Binder optimisation against a bacterial DUF4326 domain-containing protein

Target, DUF4326 domain-containing protein (the sequence may be one domain of it): MPQRIQRKRTAGWRMPEGAVYVGRPSVYGNPFRAGVDYCWPTIRCGTTPQEVVAAFRNWIGQDTLDPWVCDRGLIVAHVKLKAALDRGDLRGRDLCCWCPLDQPCHADVLLRIANEGDQS
Starting binder, an 83-residue minibinder: MERIVEELRKKYKVQVIFDEDDILFMVVSNKKGTKRVYILIEREPSGYDVYYKYSGKKKVLSFSVKDEESAIRRLRRVARRIQ

The target belongs to a bacterial family named for a domain of unknown function. The site is built mostly from target helices carrying R72, I75, V76, V79, K80, K82, A83, D86 and R87, with D63, T64, P67 and W68 on nearby loops. It therefore combines a greasy strip (I75, V76, V79, A83), a proline and a tryptophan, and a rim of mostly positive charge. The binder faces it with the strands of a small sheet and with one loop, residues 58 to 60.

The complexes were modelled and binding was judged from those models; nothing here was measured. Each round was compared with the incumbent, the best design so far, and mutations were carried forward only when the variant was predicted to bind better.

1. Round 1 tried Y51E + S62F. On the binder's fourth strand, Y51 lay against the target's V79, K80 and A83; S62, on the fifth strand, only grazed the target's R87. Taken alone, the Y51E + S62F variant was predicted to bind the target far less tightly than the incumbent, which stayed. The model could not place the variant reliably, so its new contacts are unknown. A likely factor is the loss of an aromatic ring from a largely greasy patch, but S62F changed at the same time and the two cannot be separated.

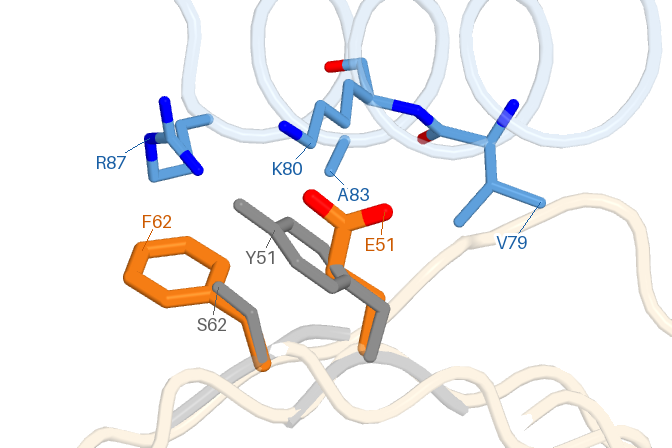
Y51E + S62F laid onto the earlier design's pose, with old side chains in gray, new ones in orange and the target's V79, K80, A83 and R87 in blue. Only one of the repeated predictions is pictured each time, with dashes for its possible hydrogen bonds; only those that persist from model to model count as bonds in the text.

2. Round 2 tried F25N. F25, on the binder's second strand, rested against the target's P67 and I75. So, F25N versus the incumbent: the variant was predicted to bind weaker, and the incumbent stayed. N25 kept only a marginal touch on I75. Nearby, the binder's I17 came away from W68, F18 from V76, and K53 lost its hydrogen bond to T64, while Y38 picked up L65. The likely reason is that a small polar side chain is a poor replacement for a ring beside proline and isoleucine.

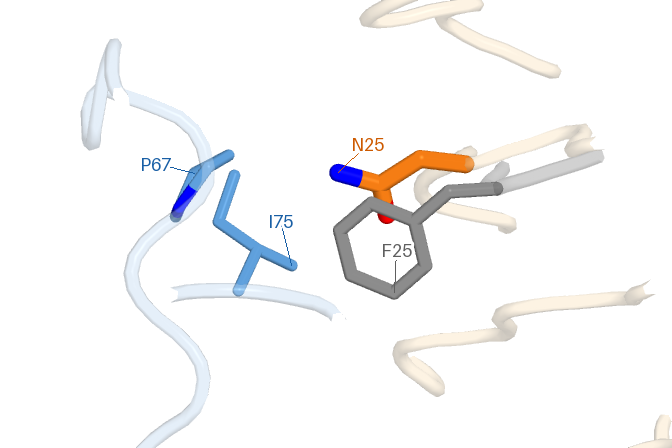
F25N beside the target's P67 and I75.

3. Round 3 tried Y51W, returning to the position on the fourth strand where the tyrosine covered the target's V79, K80 and A83. Mutant Y51W; predicted target binding preserved, at about the incumbent's level, so the tyrosine was kept. W51 still lay against V79 and K80 but no longer met A83, and the binder's I23 lost its contact with V76. Tryptophan is also large and aromatic, which probably let it do much the same job.

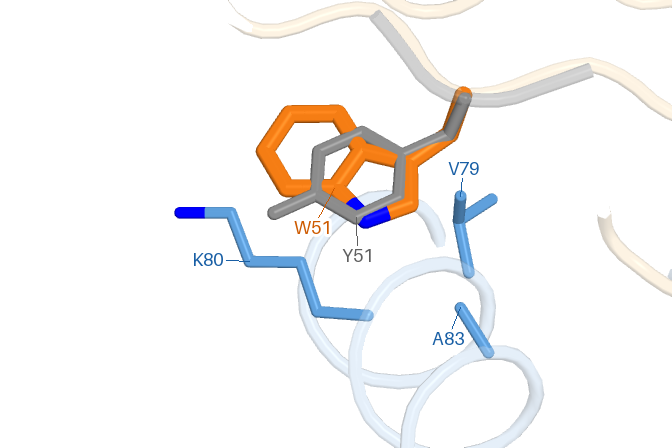
Y51W beside the target's V79, K80 and A83.

4. Round 4 tried F18M + F25Y. F18, on the first strand, sat against the target's R72 and V76; F25, on the second, sat against P67 and I75. The F18M + F25Y variant was predicted to bind the target less tightly than the incumbent, and neither mutation was kept. M18 held both of its predecessor's contacts, whereas Y25 kept I75 and lost P67. That lost contact may have contributed, but the pair was tested together, so neither mutation can be blamed by itself.

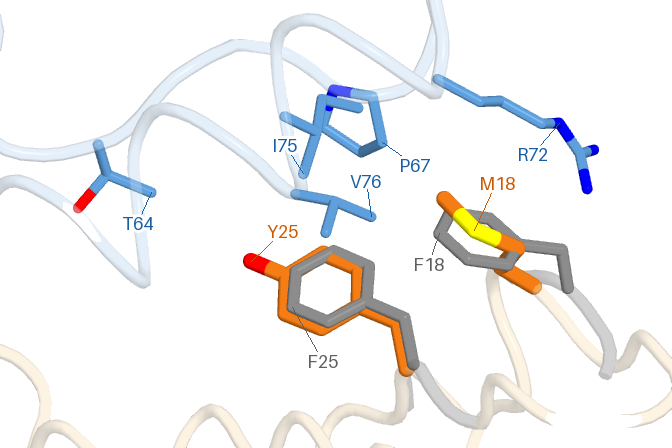
F18M + F25Y, with the target's T64, P67, R72, I75 and V76.

5. Round 5 tried K53N. K53, on the fourth strand, made a hydrogen bond to the target's T64. So, K53N versus the incumbent: the variant was predicted to bind weaker, and the lysine stayed. N53 still lay against T64 but without the hydrogen bond, and the binder's Y38 gained a contact with P67. Asparagine is much shorter than lysine, so it probably could not reach far enough to keep the bond.

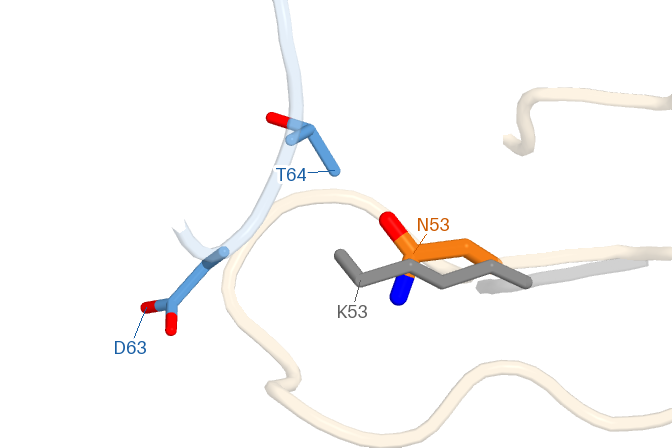
K53N beside the target's D63 and T64.

6. Round 6 tried Y38N + E42K, both on the third strand. Y38 rested against the target's T64, and E42 formed a salt bridge with the target's K80. Mutant Y38N + E42K; predicted target binding strongly diminished, and the incumbent stayed. No trustworthy placement came out of the model, so the new contacts cannot be described. E42K put a positive charge where a negative one had paired with a lysine, a plausible source of repulsion, though Y38N may have done part of the damage.

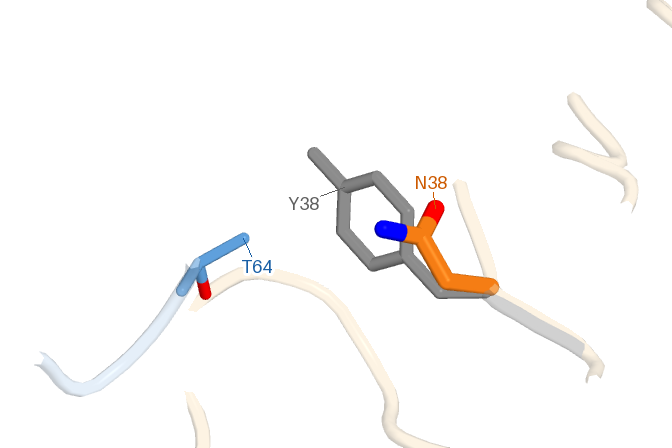
Y38N laid onto the earlier design's pose, beside the target's T64.

7. Round 7 tried K59R. K59 lies in the binder's 58 to 60 loop and was in contact with the target's D86. The K59R variant was predicted to bind the target about as tightly as the incumbent, so the lysine was kept. R59 stayed against D86, while the neighbouring K58 lost its contact with D63. Lysine and arginine are both long and positively charged, and either probably suits an aspartate.

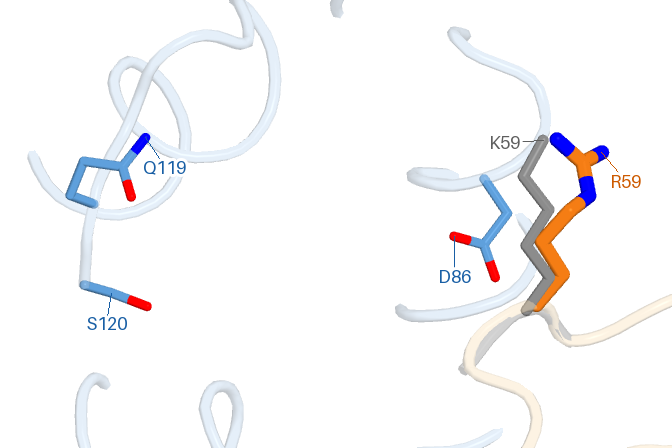
K59R, with the target's D86, Q119 and S120.

8. Round 8 tried F18M + V60Q. F18 sat against the target's R72 and V76. V60, in the loop, lay against K82 and A83, and its backbone made a hydrogen bond to D86. So, F18M + V60Q versus the incumbent: they were predicted to bind about the same, and neither mutation was carried forward. M18 kept R72 and V76 and added I75; Q60 kept its contacts, including the backbone bond, and added V79. Against that, the binder's I23 lost V76, and K53 exchanged its hydrogen bond to T64 for one to the backbone of D63. Those gains and losses may have offset each other.

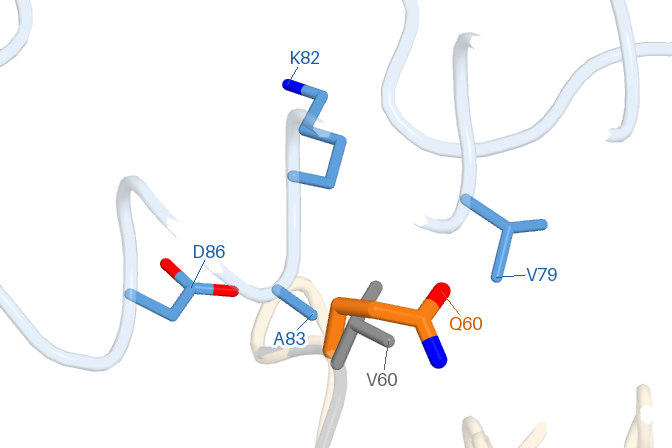
V60Q, with the target's V79, K82, A83 and D86.

9. Round 9 tried V60T on its own, at the loop position where valine lay against the target's K82 and A83 with its backbone bonded to D86. Mutant V60T; predicted target binding enhanced. The variant became the new incumbent, so T60 was carried forward. T60 kept every one of the valine's contacts, and the binder's K58 lost its touch on D63, so the contacts do not explain the gain. One possibility is that threonine, similar in size to valine but more polar, is more at ease among charged neighbours.

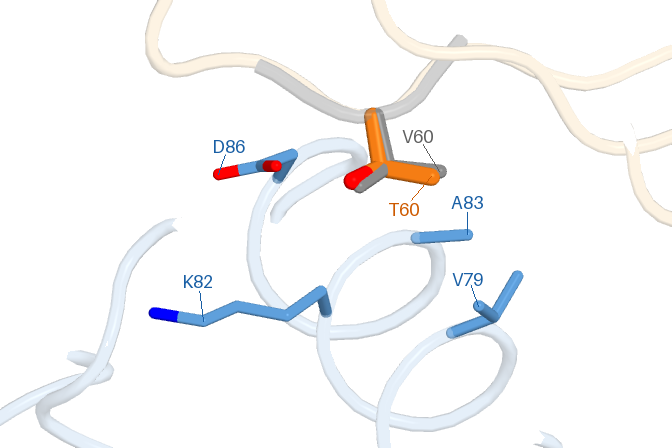
V60T, with the target's V79, K82, A83 and D86.

10. Round 10 tried I17M on the T60 design. I17, on the first strand, rested against the target's P67 and W68. The I17M variant was predicted to bind the target about as tightly as the incumbent, and isoleucine stayed. M17 met the same two residues. Both side chains are greasy and of similar bulk, which probably explains the small effect.

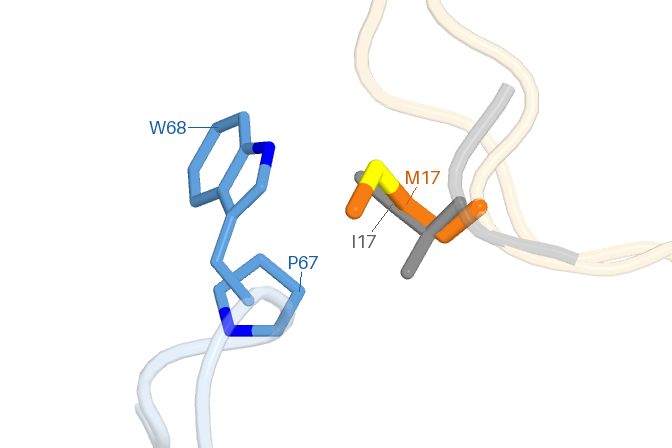
I17M beside the target's P67 and W68.

11. Round 11 tried D67S. D67 sits in a binder loop and had no lasting contact with the target. So, D67S versus the incumbent: they were predicted to bind about the same, and the aspartate stayed. S67 did not reach the target either. With neither side chain at the interface, a small effect is unsurprising.

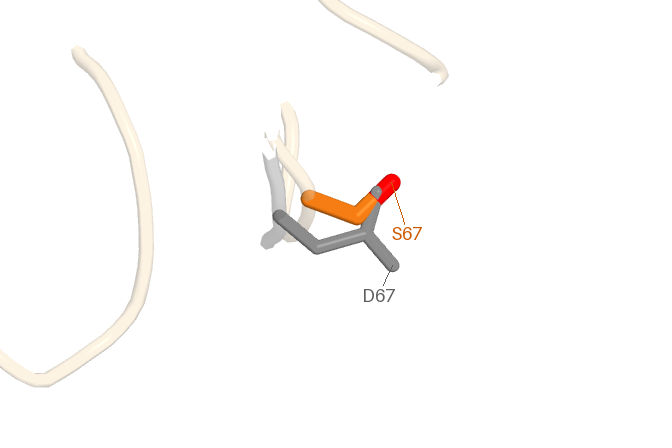
D67S, with no target residue close enough to be drawn.

12. Round 12 tried E44K + K59R. E44, on the third strand, had no settled contact with the target; K59 lay against the target's D86. Mutant E44K + K59R; predicted target binding preserved, at about the incumbent's level, and neither mutation was carried forward. K44 remained clear of the target. R59 stayed against D86 and also made a side-chain hydrogen bond to its backbone. The extra bond brought no predicted gain, perhaps because the lysine already served this spot well.

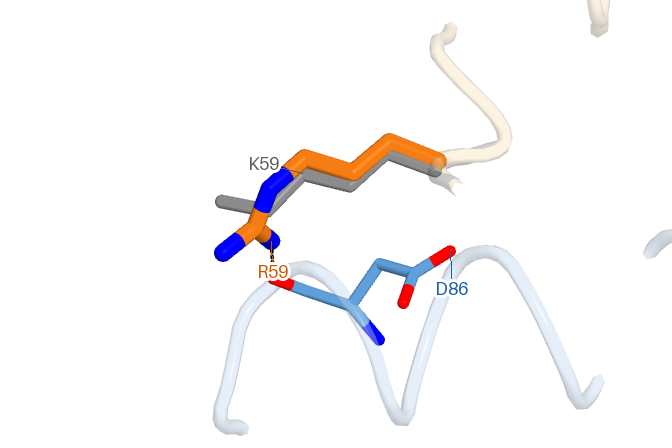
K59R beside the target's D86.

13. Round 13 tried I17V + F25Y. I17 rested against the target's P67 and W68, and F25, on the neighbouring strand, against P67 and I75. The I17V + F25Y variant was predicted to bind the target more tightly than the incumbent. It took over as the incumbent, carrying V17 and Y25 forward along with T60. V17 kept both of its contacts, while Y25 kept I75 and gave up P67. Those contacts do not account for the improvement, and since the mutations came together, the credit cannot be assigned to either.

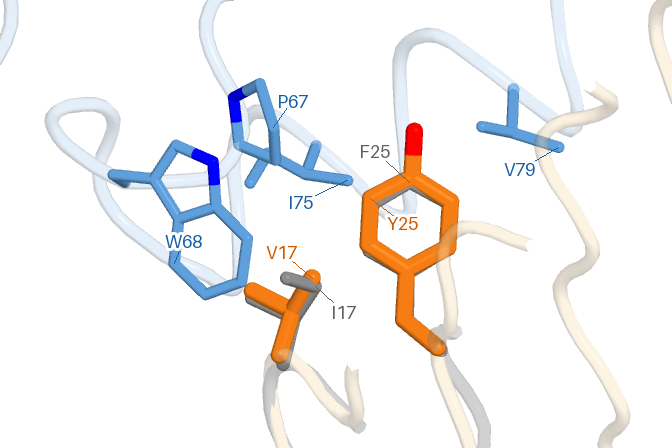
I17V + F25Y, with the target's P67, W68, I75 and V79.

14. Round 14 tried F18Y. In the new incumbent, F18 still lay against the target's R72 and V76. So, F18Y versus the incumbent: the variant was predicted to bind weaker, and phenylalanine stayed. Y18 kept R72 but lost V76. Elsewhere the binder's Y25 gained P67, S62 gained a hydrogen bond to R87, and V27 lost P67. The added hydroxyl is polar and probably fits poorly near a valine.

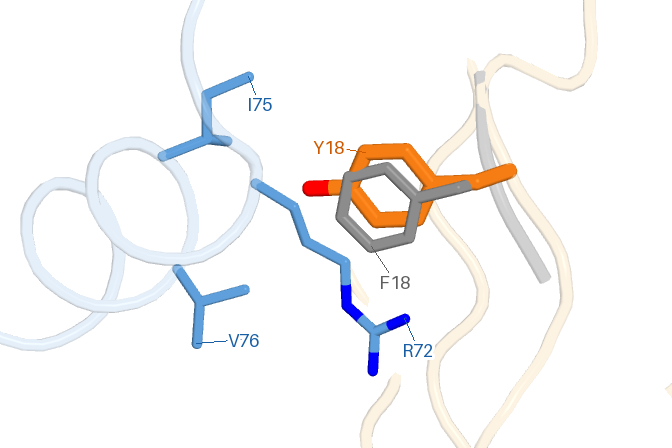
F18Y, with the target's R72, I75 and V76.

15. Round 15 tried K53Q + K59R. K53 now lay against the target's D63 as well as making its hydrogen bond to T64; K59 lay against D86. Mutant K53Q + K59R; predicted target binding preserved, at about the incumbent's level, so both lysines stayed. Q53 kept the bond to T64 and its side chain added one to the backbone of D63. R59 stayed against D86 and bonded to its backbone, and K58 regained D63. Glutamine is longer than asparagine, which may be why it held on to T64 where N53 had not.

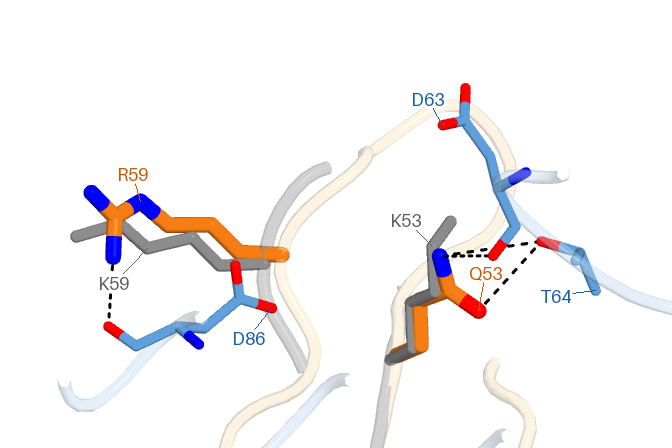
K53Q + K59R, with the target's D63, T64 and D86.

16. Round 16 tried L40A. L40, on the third strand, sat against the target's V76 and V79. The L40A variant was predicted to bind the target less tightly than the incumbent, and leucine stayed. A40 was left with a faint touch on V79 and none on V76. The binder's Y25 gained P67 and S62 a hydrogen bond to R87, while V27 lost P67. Alanine is probably too small to fill the space leucine occupied between the valines.

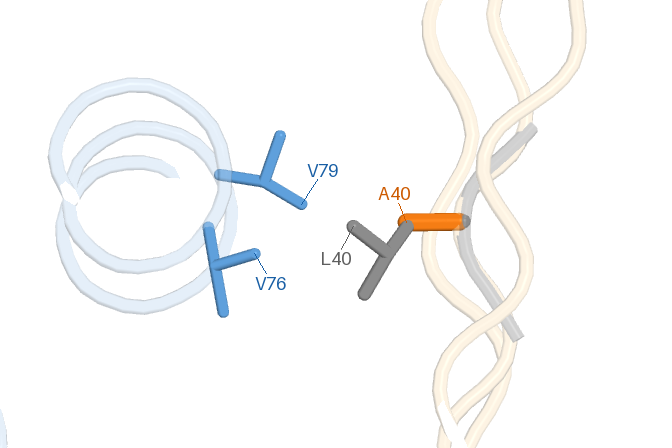
L40A beside the target's V76 and V79.

17. Round 17 tried Y51Q, at the position where tyrosine covered the target's V79, K80 and A83. So, Y51Q versus the incumbent: the variant was predicted to bind much weaker, and tyrosine stayed. Q51 held only V79, and the binder's I23 and V27 lost V76 and P67 respectively. Glutamine is polar and has no ring, so it probably covers this patch poorly.

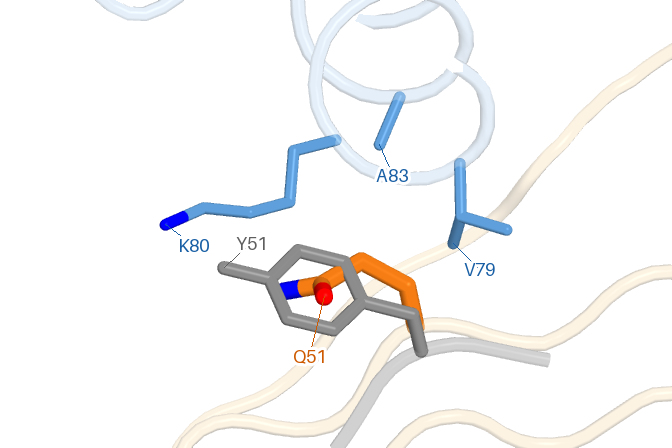
Y51Q beside the target's V79, K80 and A83.

18. Round 18 tried Q15E. Q15, on the first strand, lay against the target's W68. Mutant Q15E; predicted target binding preserved, at about the incumbent's level, and glutamine was kept. E15 still lay against W68, and the binder's S62 gained a hydrogen bond to R87. The two side chains are nearly the same size, and the added negative charge seems to have mattered little here.

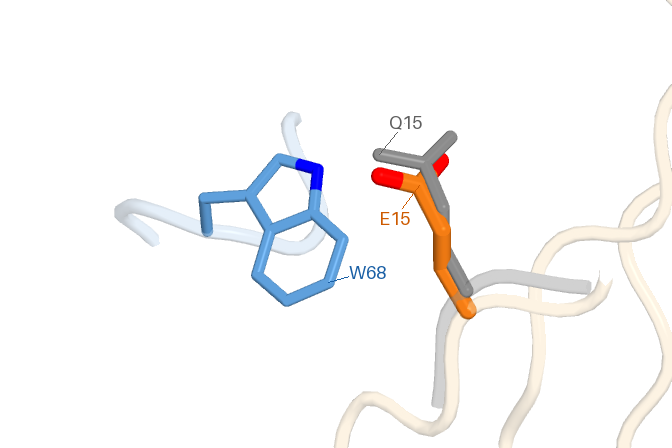
Q15E beside the target's W68.

19. Round 19 tried D22G. D22 sits in a binder loop and had no lasting contact with the target. The D22G variant was predicted to bind the target about as tightly as the incumbent, and the aspartate stayed. G22 made no settled contact either, which fits a position away from the interface.

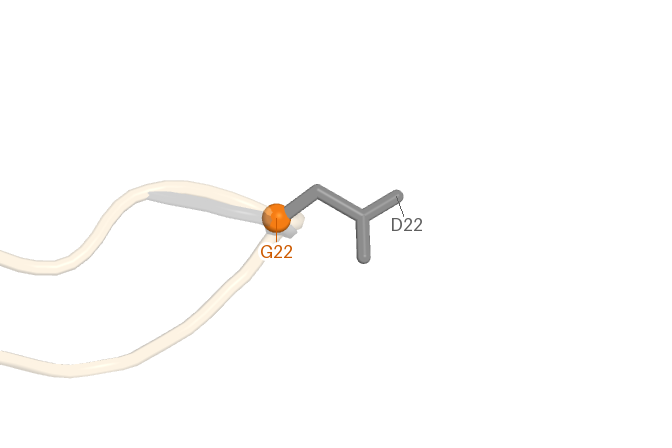
D22G, with no target residue close enough to be drawn.

The best design overall was therefore the one set in round 13, which differs from the start by I17V, F25Y and V60T. It was predicted to bind far better than the starting design, and its modelled interface was a confident one.

Final binder: MERIVEELRKKYKVQVVFDEDDILYMVVSNKKGTKRVYILIEREPSGYDVYYKYSGKKKTLSFSVKDEESAIRRLRRVARRIQ

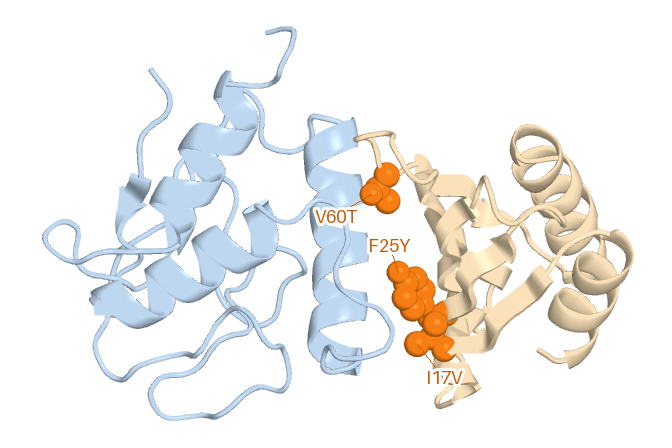
The whole final complex, target in pale blue and binder in pale orange, with the side chains that differ from the start as orange spheres.

What this target wants from a binder

The predictions favor a greasy centre with charged and polar contacts around it. Position 51 needs a large aromatic to cover V79 and K80: tyrosine and tryptophan were level, while glutamine was much worse, as was glutamate in a pair. Position 40 needs the bulk of leucine against V76 and V79. Position 18 favors phenylalanine over tyrosine against V76; methionine was tried only in pairs, with mixed results.

Near P67 and W68, position 17 accepts greasy side chains, and valine was part of a winning pair. Position 25 should not be asparagine. Tyrosine there appeared in one losing pair and one winning pair, so its own value remains open.

Around the rim, position 53 favors a polar side chain long enough to bond to T64, and position 59 accepts either lysine or arginine beside D86. At position 60, threonine is the favored choice, with the backbone bond to D86 kept. E42 pairs with K80, and a lysine there looks risky, although it was tested only alongside Y38N. Position 15 tolerates glutamine or glutamate against W68. Positions 22 and 67, away from the interface, offered little to gain from the changes tried.

The main things to avoid are small or polar replacements in the greasy centre, side chains too short to reach their partner, and positive charge facing the target's lysines.